Interviewer: The target is a recombinase from Methanomicrobiales, with this sequence: MTSEDYEDECEDIELYNENLLSEYKDYLTEKGLTPRTVDKHISNVEFFINDYLMDNEGLEARDGVSEIGVYLGYWYIRKGCWSGPAAIKENASSLKKFYQFMLGKGEISKEDFDDLKEAIKESMPEWIATVKRYLDEDIEDMDEVWGF

The starting minibinder is: MKPEDREALEELIRKAKTAEEVEELIRLFREALGEELTQEDYAMLLAITNTSAQRRRVVEAVKEVRQ

The two are predicted to dock like this:
Amino acid sequence: MTSEDYEDECEDIELYNENLLSEYKDYLTEKGLTPRTVDKHISNVEFFINDYLMDNEGLEARDGVSEIGVYLGYWYIRKGCWSGPAAIKENASSLKKFYQFMLGKGEISKEDFDDLKEAIKESMPEWIATVKRYLDEDIEDMDEVWGF
Amino acid sequence: MKPEDREALEELIRKAKTAEEVEELIRLFREALGEELTQEDYAMLLAITNTSAQRRRVVEAVKEVRQ
Repeated sequence: MTSEDYEDECEDIELYNENLLSEYKDYLTEKGLTPRTVDKHISNVEFFINDYLMDNEGLEARDGVSEIGVYLGYWYIRKGCWSGPAAIKENASSLKKFYQFMLGKGEISKEDFDDLKEAIKESMPEWIATVKRYLDEDIEDMDEVWGF
Repeated sequence: MKPEDREALEELIRKAKTAEEVEELIRLFREALGEELTQEDYAMLLAITNTSAQRRRVVEAVKEVRQ
């Protein structure tokens, strides 16, 4: 058997995430969101917790509350073939809603959630500008893309 | 740069109050690691800033250390 301790930890996080997304889907449905809107939020959150956080050292969802800047300001822009200003705004909204749910579950502190909200408010203009530069075929200098 | 080293630098950069402090942190990390930071590393450091002031300090610092 390979490194069972690492594989067990990944399986535990994956199982937790599966259950968490199911619970979150029920929460959103109970809030009265349409099935289409629920599916969009679930898809956005799933990509964050299963692709980004698992790729970045296998972080649990509660530990991801401080990761939105790298995610929307760098990682998502590079990874999402559908990325663009609308997608950045939609993902920020989805993650804010998700971490509000996590706050209600006691998985993160109020301070963590307030920091997330501040990061979104202060950084959204630059995230949008960055993704526009990334998509601009006339900008070849990656330093310019990232804002240097 | 290794993920844990990047995370340590990011935490210290968020606490820094001036572009000169960020510059010093970057130079110390480069010296301690014995290697240059990549464009990707600098882009990640910029992406972790939470305020316009932090962002401006990082941009200024990175321009100085790369010049």

Designer: All structures and binding changes here are computed predictions, not laboratory measurements.

Interviewer: How does the binder fare with p.Glu40Lys and p.Asn50Asp?

Designer: This mutant is predicted to impair binding. Glu40, in helix 3, originally rests against target Tyr74, while loop residue Asn50 grazes target Ala119, Glu122 and Ser123. The mutant has no reliable pose. Aspartate might repel Glu122, but either swap could be responsible.

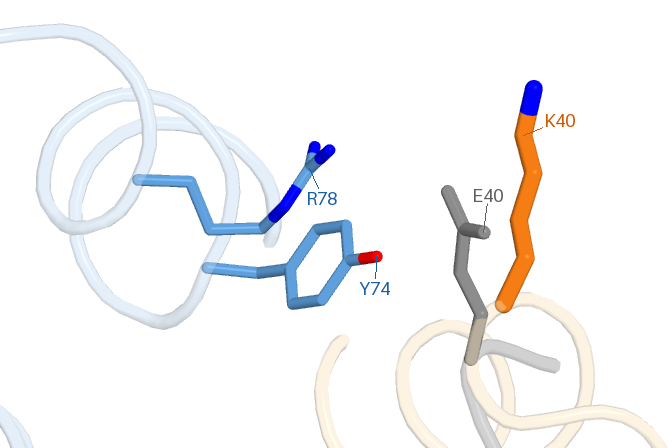
The p.Glu40Lys swap overlaid on the earlier pose near target Tyr74 and Arg78, with the old side chain gray, the new one orange and target residues blue. These views use one predicted model apiece and draw its polar contacts as dashes; the text goes by what most predictions agree on, which may be fewer bonds.

Interviewer: What about p.Leu46Phe with p.Arg66Lys?

Designer: The pair is predicted to be damaging. Leu46 in helix 3 lies against target Gly147 and Phe148, and Arg66 in helix 4 forms a salt bridge with target Asp143. The new contacts are uncertain. Phenylalanine may crowd its site, or the shorter lysine may reach Asp143 less well.

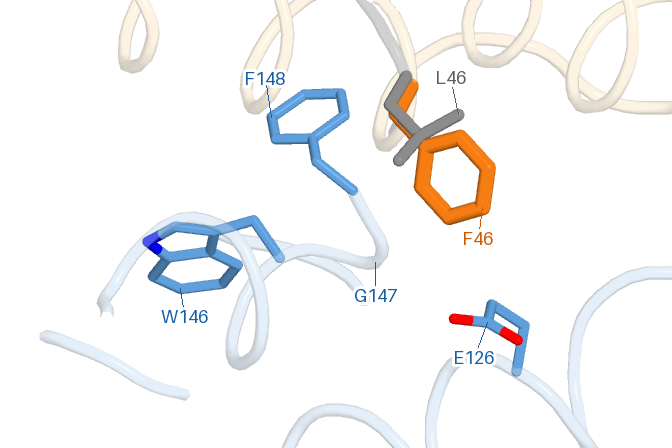
The p.Leu46Phe swap near target Trp146, Gly147 and Phe148.

Interviewer: And p.Arg6Asp with p.Ala47Ile?

Designer: Together they are predicted to impair binding. Arg6, in helix 1, has no stable partner, while Ala47 in helix 3 sits against target Gly73. Such a close approach to glycine may leave little room for isoleucine, though the mutant cannot be placed confidently and also carries a charge reversal.

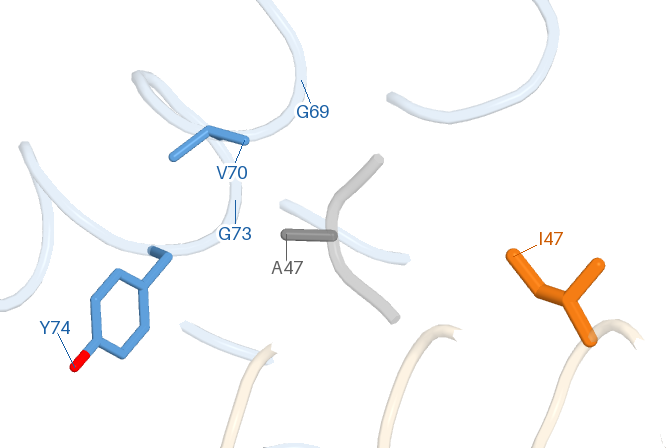
The p.Ala47Ile swap on the earlier pose, near target Val70, Gly73 and Tyr74.

Interviewer: What does p.Ala43Pro do?

Designer: It is predicted to be tolerated, with no real change, so the starting sequence remains the working design. Ala43 in helix 3 nestles against target Tyr74 and Trp146. Proline is also compact but usually strains a helix, and without a dependable pose the contacts cannot explain the result.

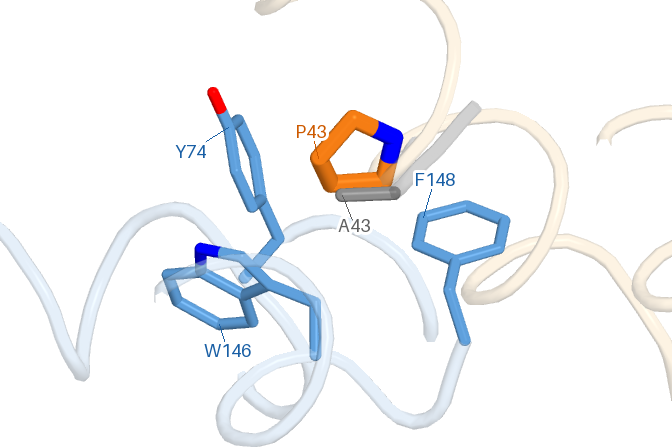
The p.Ala43Pro swap near target Tyr74, Trp146 and Phe148.

Interviewer: How about p.Arg6Glu?

Designer: That swap is predicted to be damaging. Arg6 holds no steady contact here, and the mutant's placement is unresolved. The target is rich in acidic residues, so turning a positive charge negative may add general repulsion. That would also fit the earlier mutant with aspartate here.

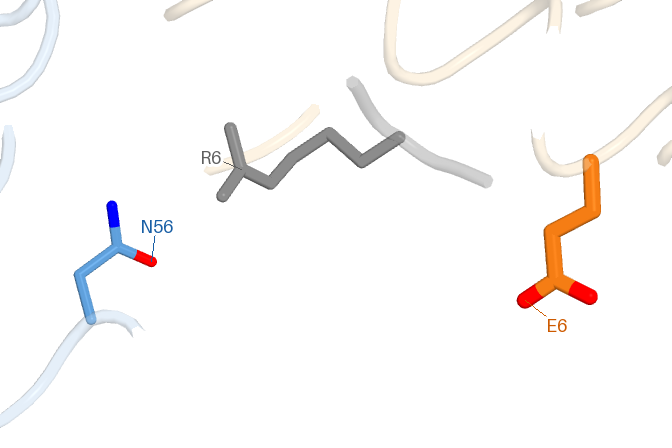
The p.Arg6Glu swap on the earlier pose, near target Asn56.

Interviewer: What happens with p.Met44Gln and p.Arg55Asn?

Designer: Binding is predicted to be impaired. Met44 in helix 3 leans on target Tyr74. Arg55 in helix 4 forms a salt bridge with target Glu126, although target Arg133 is close. No clear pose emerges, but glutamine may suit the aromatic ring less well, and neutral asparagine cannot keep the bridge.

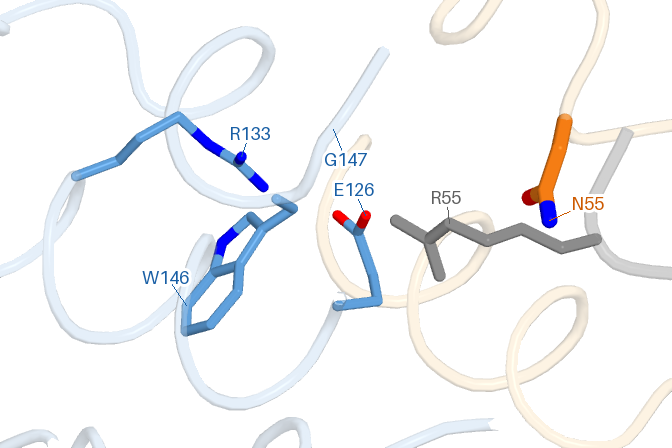
The p.Arg55Asn swap on the earlier pose, near target Glu126 and Arg133.

Interviewer: And p.Ala47Lys with p.Arg55Tyr?

Designer: This combination is predicted to be damaging. It puts a long, charged side chain where alanine meets target Gly73 and removes the charge that pairs with target Glu126. Either could matter, and the new geometry is uncertain.

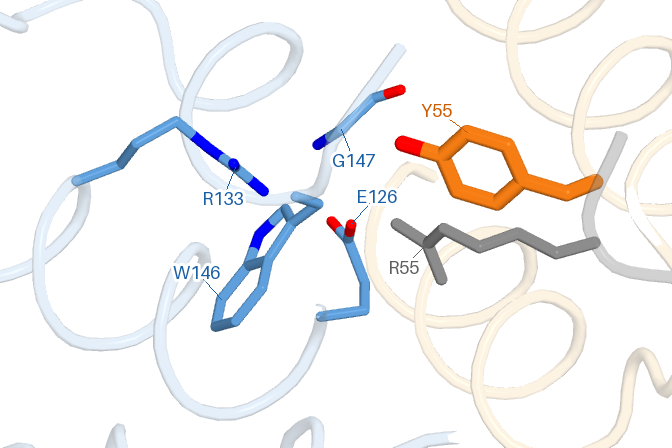
The p.Arg55Tyr swap on the earlier pose, near target Glu126 and Arg133.

Interviewer: What about p.Pro3Ala with p.Leu46Phe?

Designer: They are predicted to impair binding. Pro3 in helix 1 originally touches target Glu57, and Leu46 meets target Gly147 and Phe148. Neither replacement can be located reliably. Both mutants containing Phe46 fall behind, which hints at crowding without isolating it.

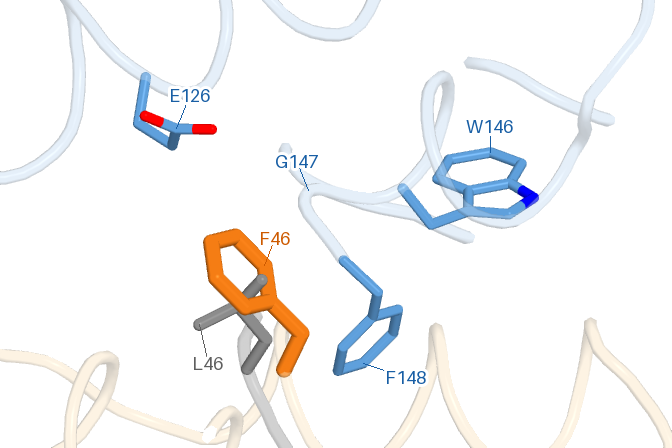
The p.Leu46Phe swap beside target Glu126, Gly147 and Phe148.

Interviewer: How do p.Ala47Val and p.Asn50Asp fare?

Designer: The prediction is that they are damaging. With no trustworthy pose, I can only infer that branched valine fits poorly against target Gly73, or that aspartate is unwelcome near target Glu122. Each larger residue at binder position 47 has come with another swap, so its own effect is unknown.

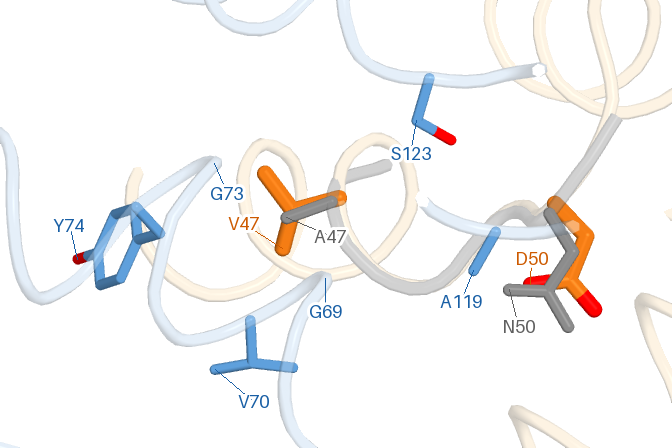
The p.Ala47Val and p.Asn50Asp swaps near target Gly73, Ala119 and Ser123.

Interviewer: And p.Arg14Met with p.Arg55Leu?

Designer: Impaired binding is predicted. Arg14 in helix 1 has no lasting contact, whereas Arg55 pairs with target Glu126. The mutant's arrangement is unclear, but both swaps remove positive charge, which plausibly weakens attraction to this acidic target.

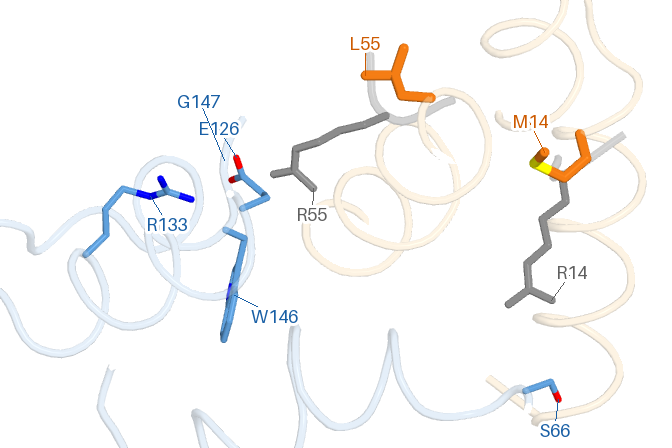
The p.Arg55Leu and p.Arg14Met swaps on the earlier pose, with target Ser66, Glu126 and Arg133.

Interviewer: What comes of p.Glu40Val with p.Ser52Arg?

Designer: The pair is predicted to be damaging. Glu40 lies against target Tyr74, and Ser52 in helix 4 has no regular partner. No firm pose is available to explain the loss, though valine's low preference for helices could contribute.

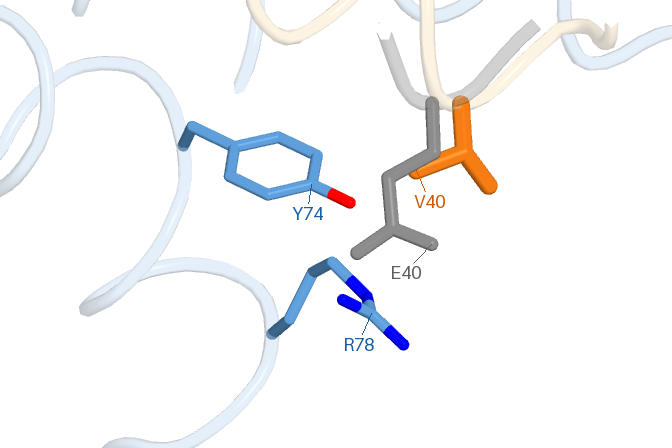
The p.Glu40Val swap near target Tyr74 and Arg78.

Interviewer: What about p.Met44Phe?

Designer: It is predicted to impair binding, so the working design is still the starting sequence. Flexible methionine may fit against target Tyr74 in a way a rigid ring cannot, although the ring's position is uncertain. Hydrophobicity alone seems insufficient here.

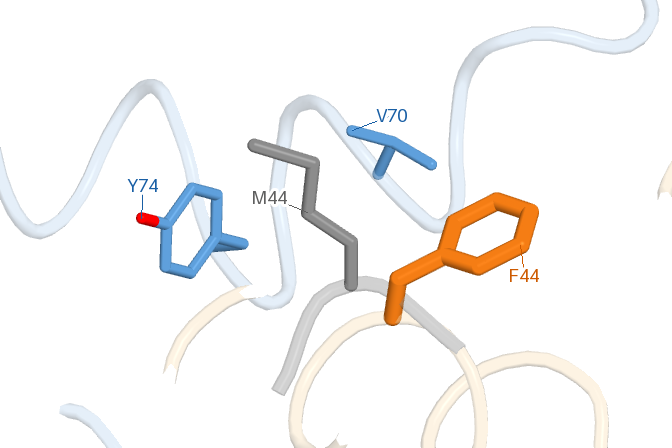
The p.Met44Phe swap on the earlier pose, near target Val70 and Tyr74.

Interviewer: And p.Glu7Arg?

Designer: This swap is predicted to be advantageous and enters the working design. Glu7 in helix 1 has no consistent contact, while arginine brushes target Leu59 and Glu67. Binder Pro3 gains contact with target Asn56, and binder Glu10 now sits near the like-charged Glu67. The charge reversal probably suits this acidic patch.

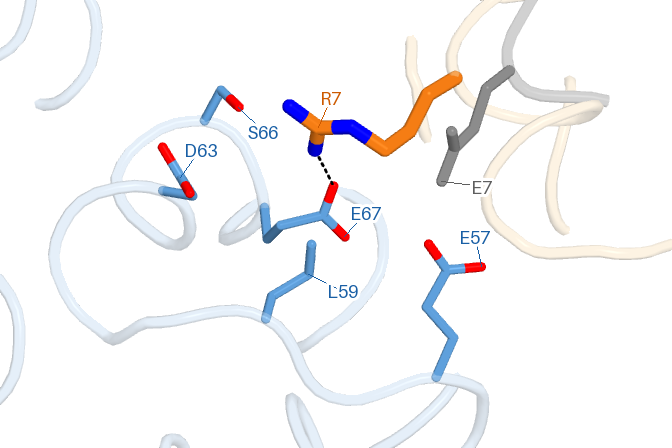
The p.Glu7Arg swap near target Glu57, Leu59, Asp63 and Glu67.

Interviewer: What does p.Glu10Gln do?

Designer: It is predicted to be tolerated, essentially neutral, and is not kept. In helix 1, glutamine removes the negative charge near target Glu67 and lightly touches target Ser66. That repulsion apparently costs little in this design.

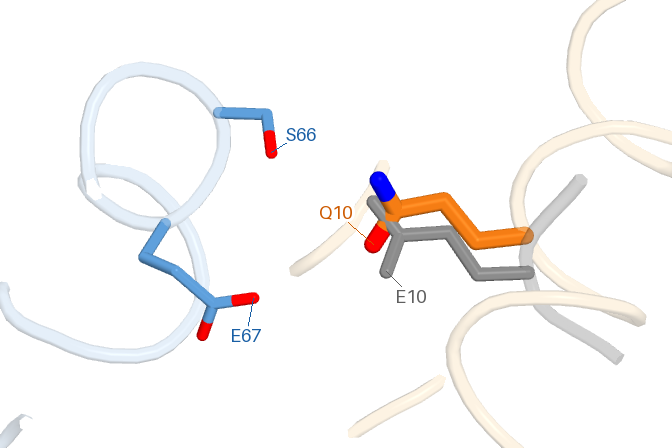
The p.Glu10Gln swap near target Ser66 and Glu67.

Interviewer: How about p.Arg6Lys with p.Glu40Tyr?

Designer: These are predicted to impair binding. In the current working design, Arg6 forms a salt bridge with target Glu67, and Glu40 with target Arg78. The mutant has no convincing pose. Tyrosine gives up the charge needed for Arg78, and lysine may not reproduce arginine's reach, but their effects cannot be separated.

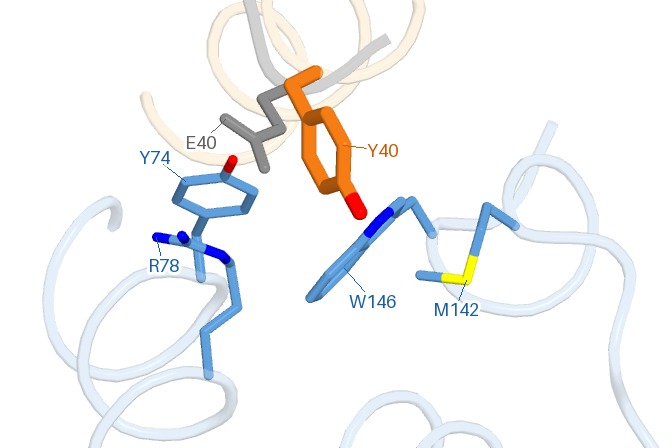
The p.Glu40Tyr swap near target Tyr74, Arg78, Met142 and Trp146.

Interviewer: What happens with p.Ile48Gly and p.Thr49Gln?

Designer: They are predicted to improve binding greatly, and both join the working design. Ile48 in helix 3 presses against target Val70, which glycine only skims. Loop position 49 makes slight contact with target Ser123 before and after, while binder Arg55 gains a hydrogen bond to the backbone of target Glu122. Less bulk or more flexibility at the helix end may let the binder settle better, but neither swap can take the credit alone.

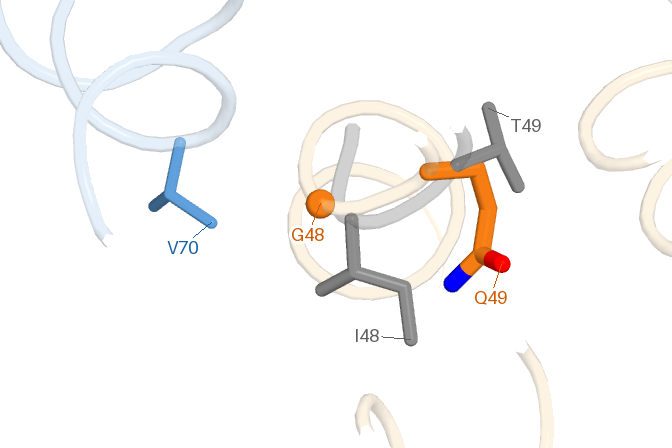
The p.Ile48Gly and p.Thr49Gln swaps with target Val70.

Interviewer: And p.Glu10Gln with p.Val59Leu?

Designer: This pair is predicted to be advantageous and is carried forward. Gln10 sheds the charge near target Glu67, lightly touching it and target Ser66 and Val70. Leu59 in helix 4 meets target Phe148, as valine does. Binder Arg14 gains a hydrogen bond to the Ser66 backbone, and binder Thr51 gains contact with target Glu118. Meanwhile, binder Leu46 and Arg55 lose their packing against target Gly147 and Glu126, respectively. Leucine may cover Phe148 better, but the neutral result for Gln10 comes from an earlier background, so either swap may contribute.

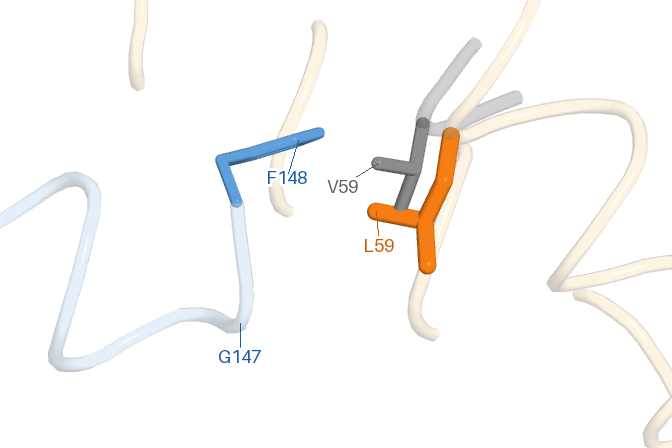
The p.Val59Leu swap near target Gly147 and Phe148.

Interviewer: What about p.Arg14Ile?

Designer: It is predicted to be damaging, so arginine stays. Isoleucine loses the hydrogen bond to the backbone of target Ser66 and finds no steady substitute. Binder Arg55 also regains packing on target Glu126 while losing its backbone bond to target Glu122 and its packing on target Ser123. A long hydrogen bond donor at position 14 may help hold the binder's orientation.

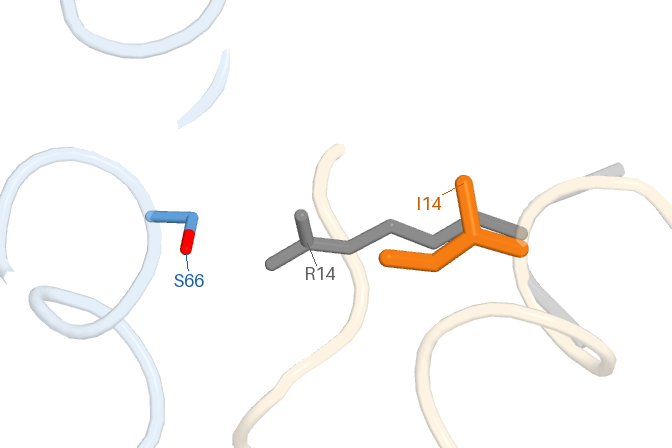
The p.Arg14Ile swap near target Ser66.

Interviewer: Which design ranks best overall?

Designer: The one carrying p.Glu7Arg, p.Glu10Gln, p.Ile48Gly, p.Thr49Gln and p.Val59Leu. It is predicted to bind far better than the start, with a confidently modelled interface. Its sequence is: MKPEDRRALQELIRKAKTAEEVEELIRLFREALGEELTQEDYAMLLAGQNTSAQRRRVLEAVKEVRQ

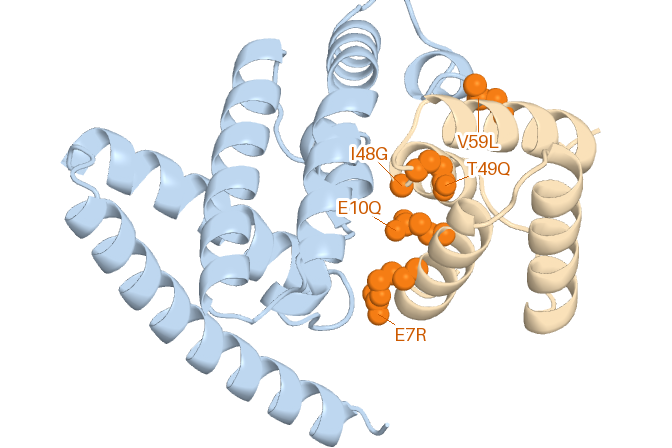
The final complex, with the target pale blue, the binder pale orange and side chains that differ from the start as orange spheres.

Interviewer: What does this target want from a binder?

Designer: The predictions favor a closely fitted nonpolar center. Binder Ala43 and Met44 meet target Tyr74, small Ala47 faces target Gly73, and binder Tyr42, Leu46, Leu59 and Val62 gather around target Phe148. Glycine at binder position 48 is favored together with glutamine at 49.

Around that center, they favor arginines and other polar side chains. Binder Arg6 pairs with target Glu67, while binder Arg7 and Arg14 form hydrogen bonds to target Asn56 and Ser66, respectively. Binder Arg55 bonds to target Glu122 and Ser123, and binder Gln39 and Arg66 engage target Asp143.

They disfavor glutamate at binder position 6, phenylalanine at 44 and isoleucine at 14. With less certainty, because those swaps come in pairs, they also argue against enlarging Ala47 or Leu46, placing aspartate at 50, and replacing Glu40 or Arg55.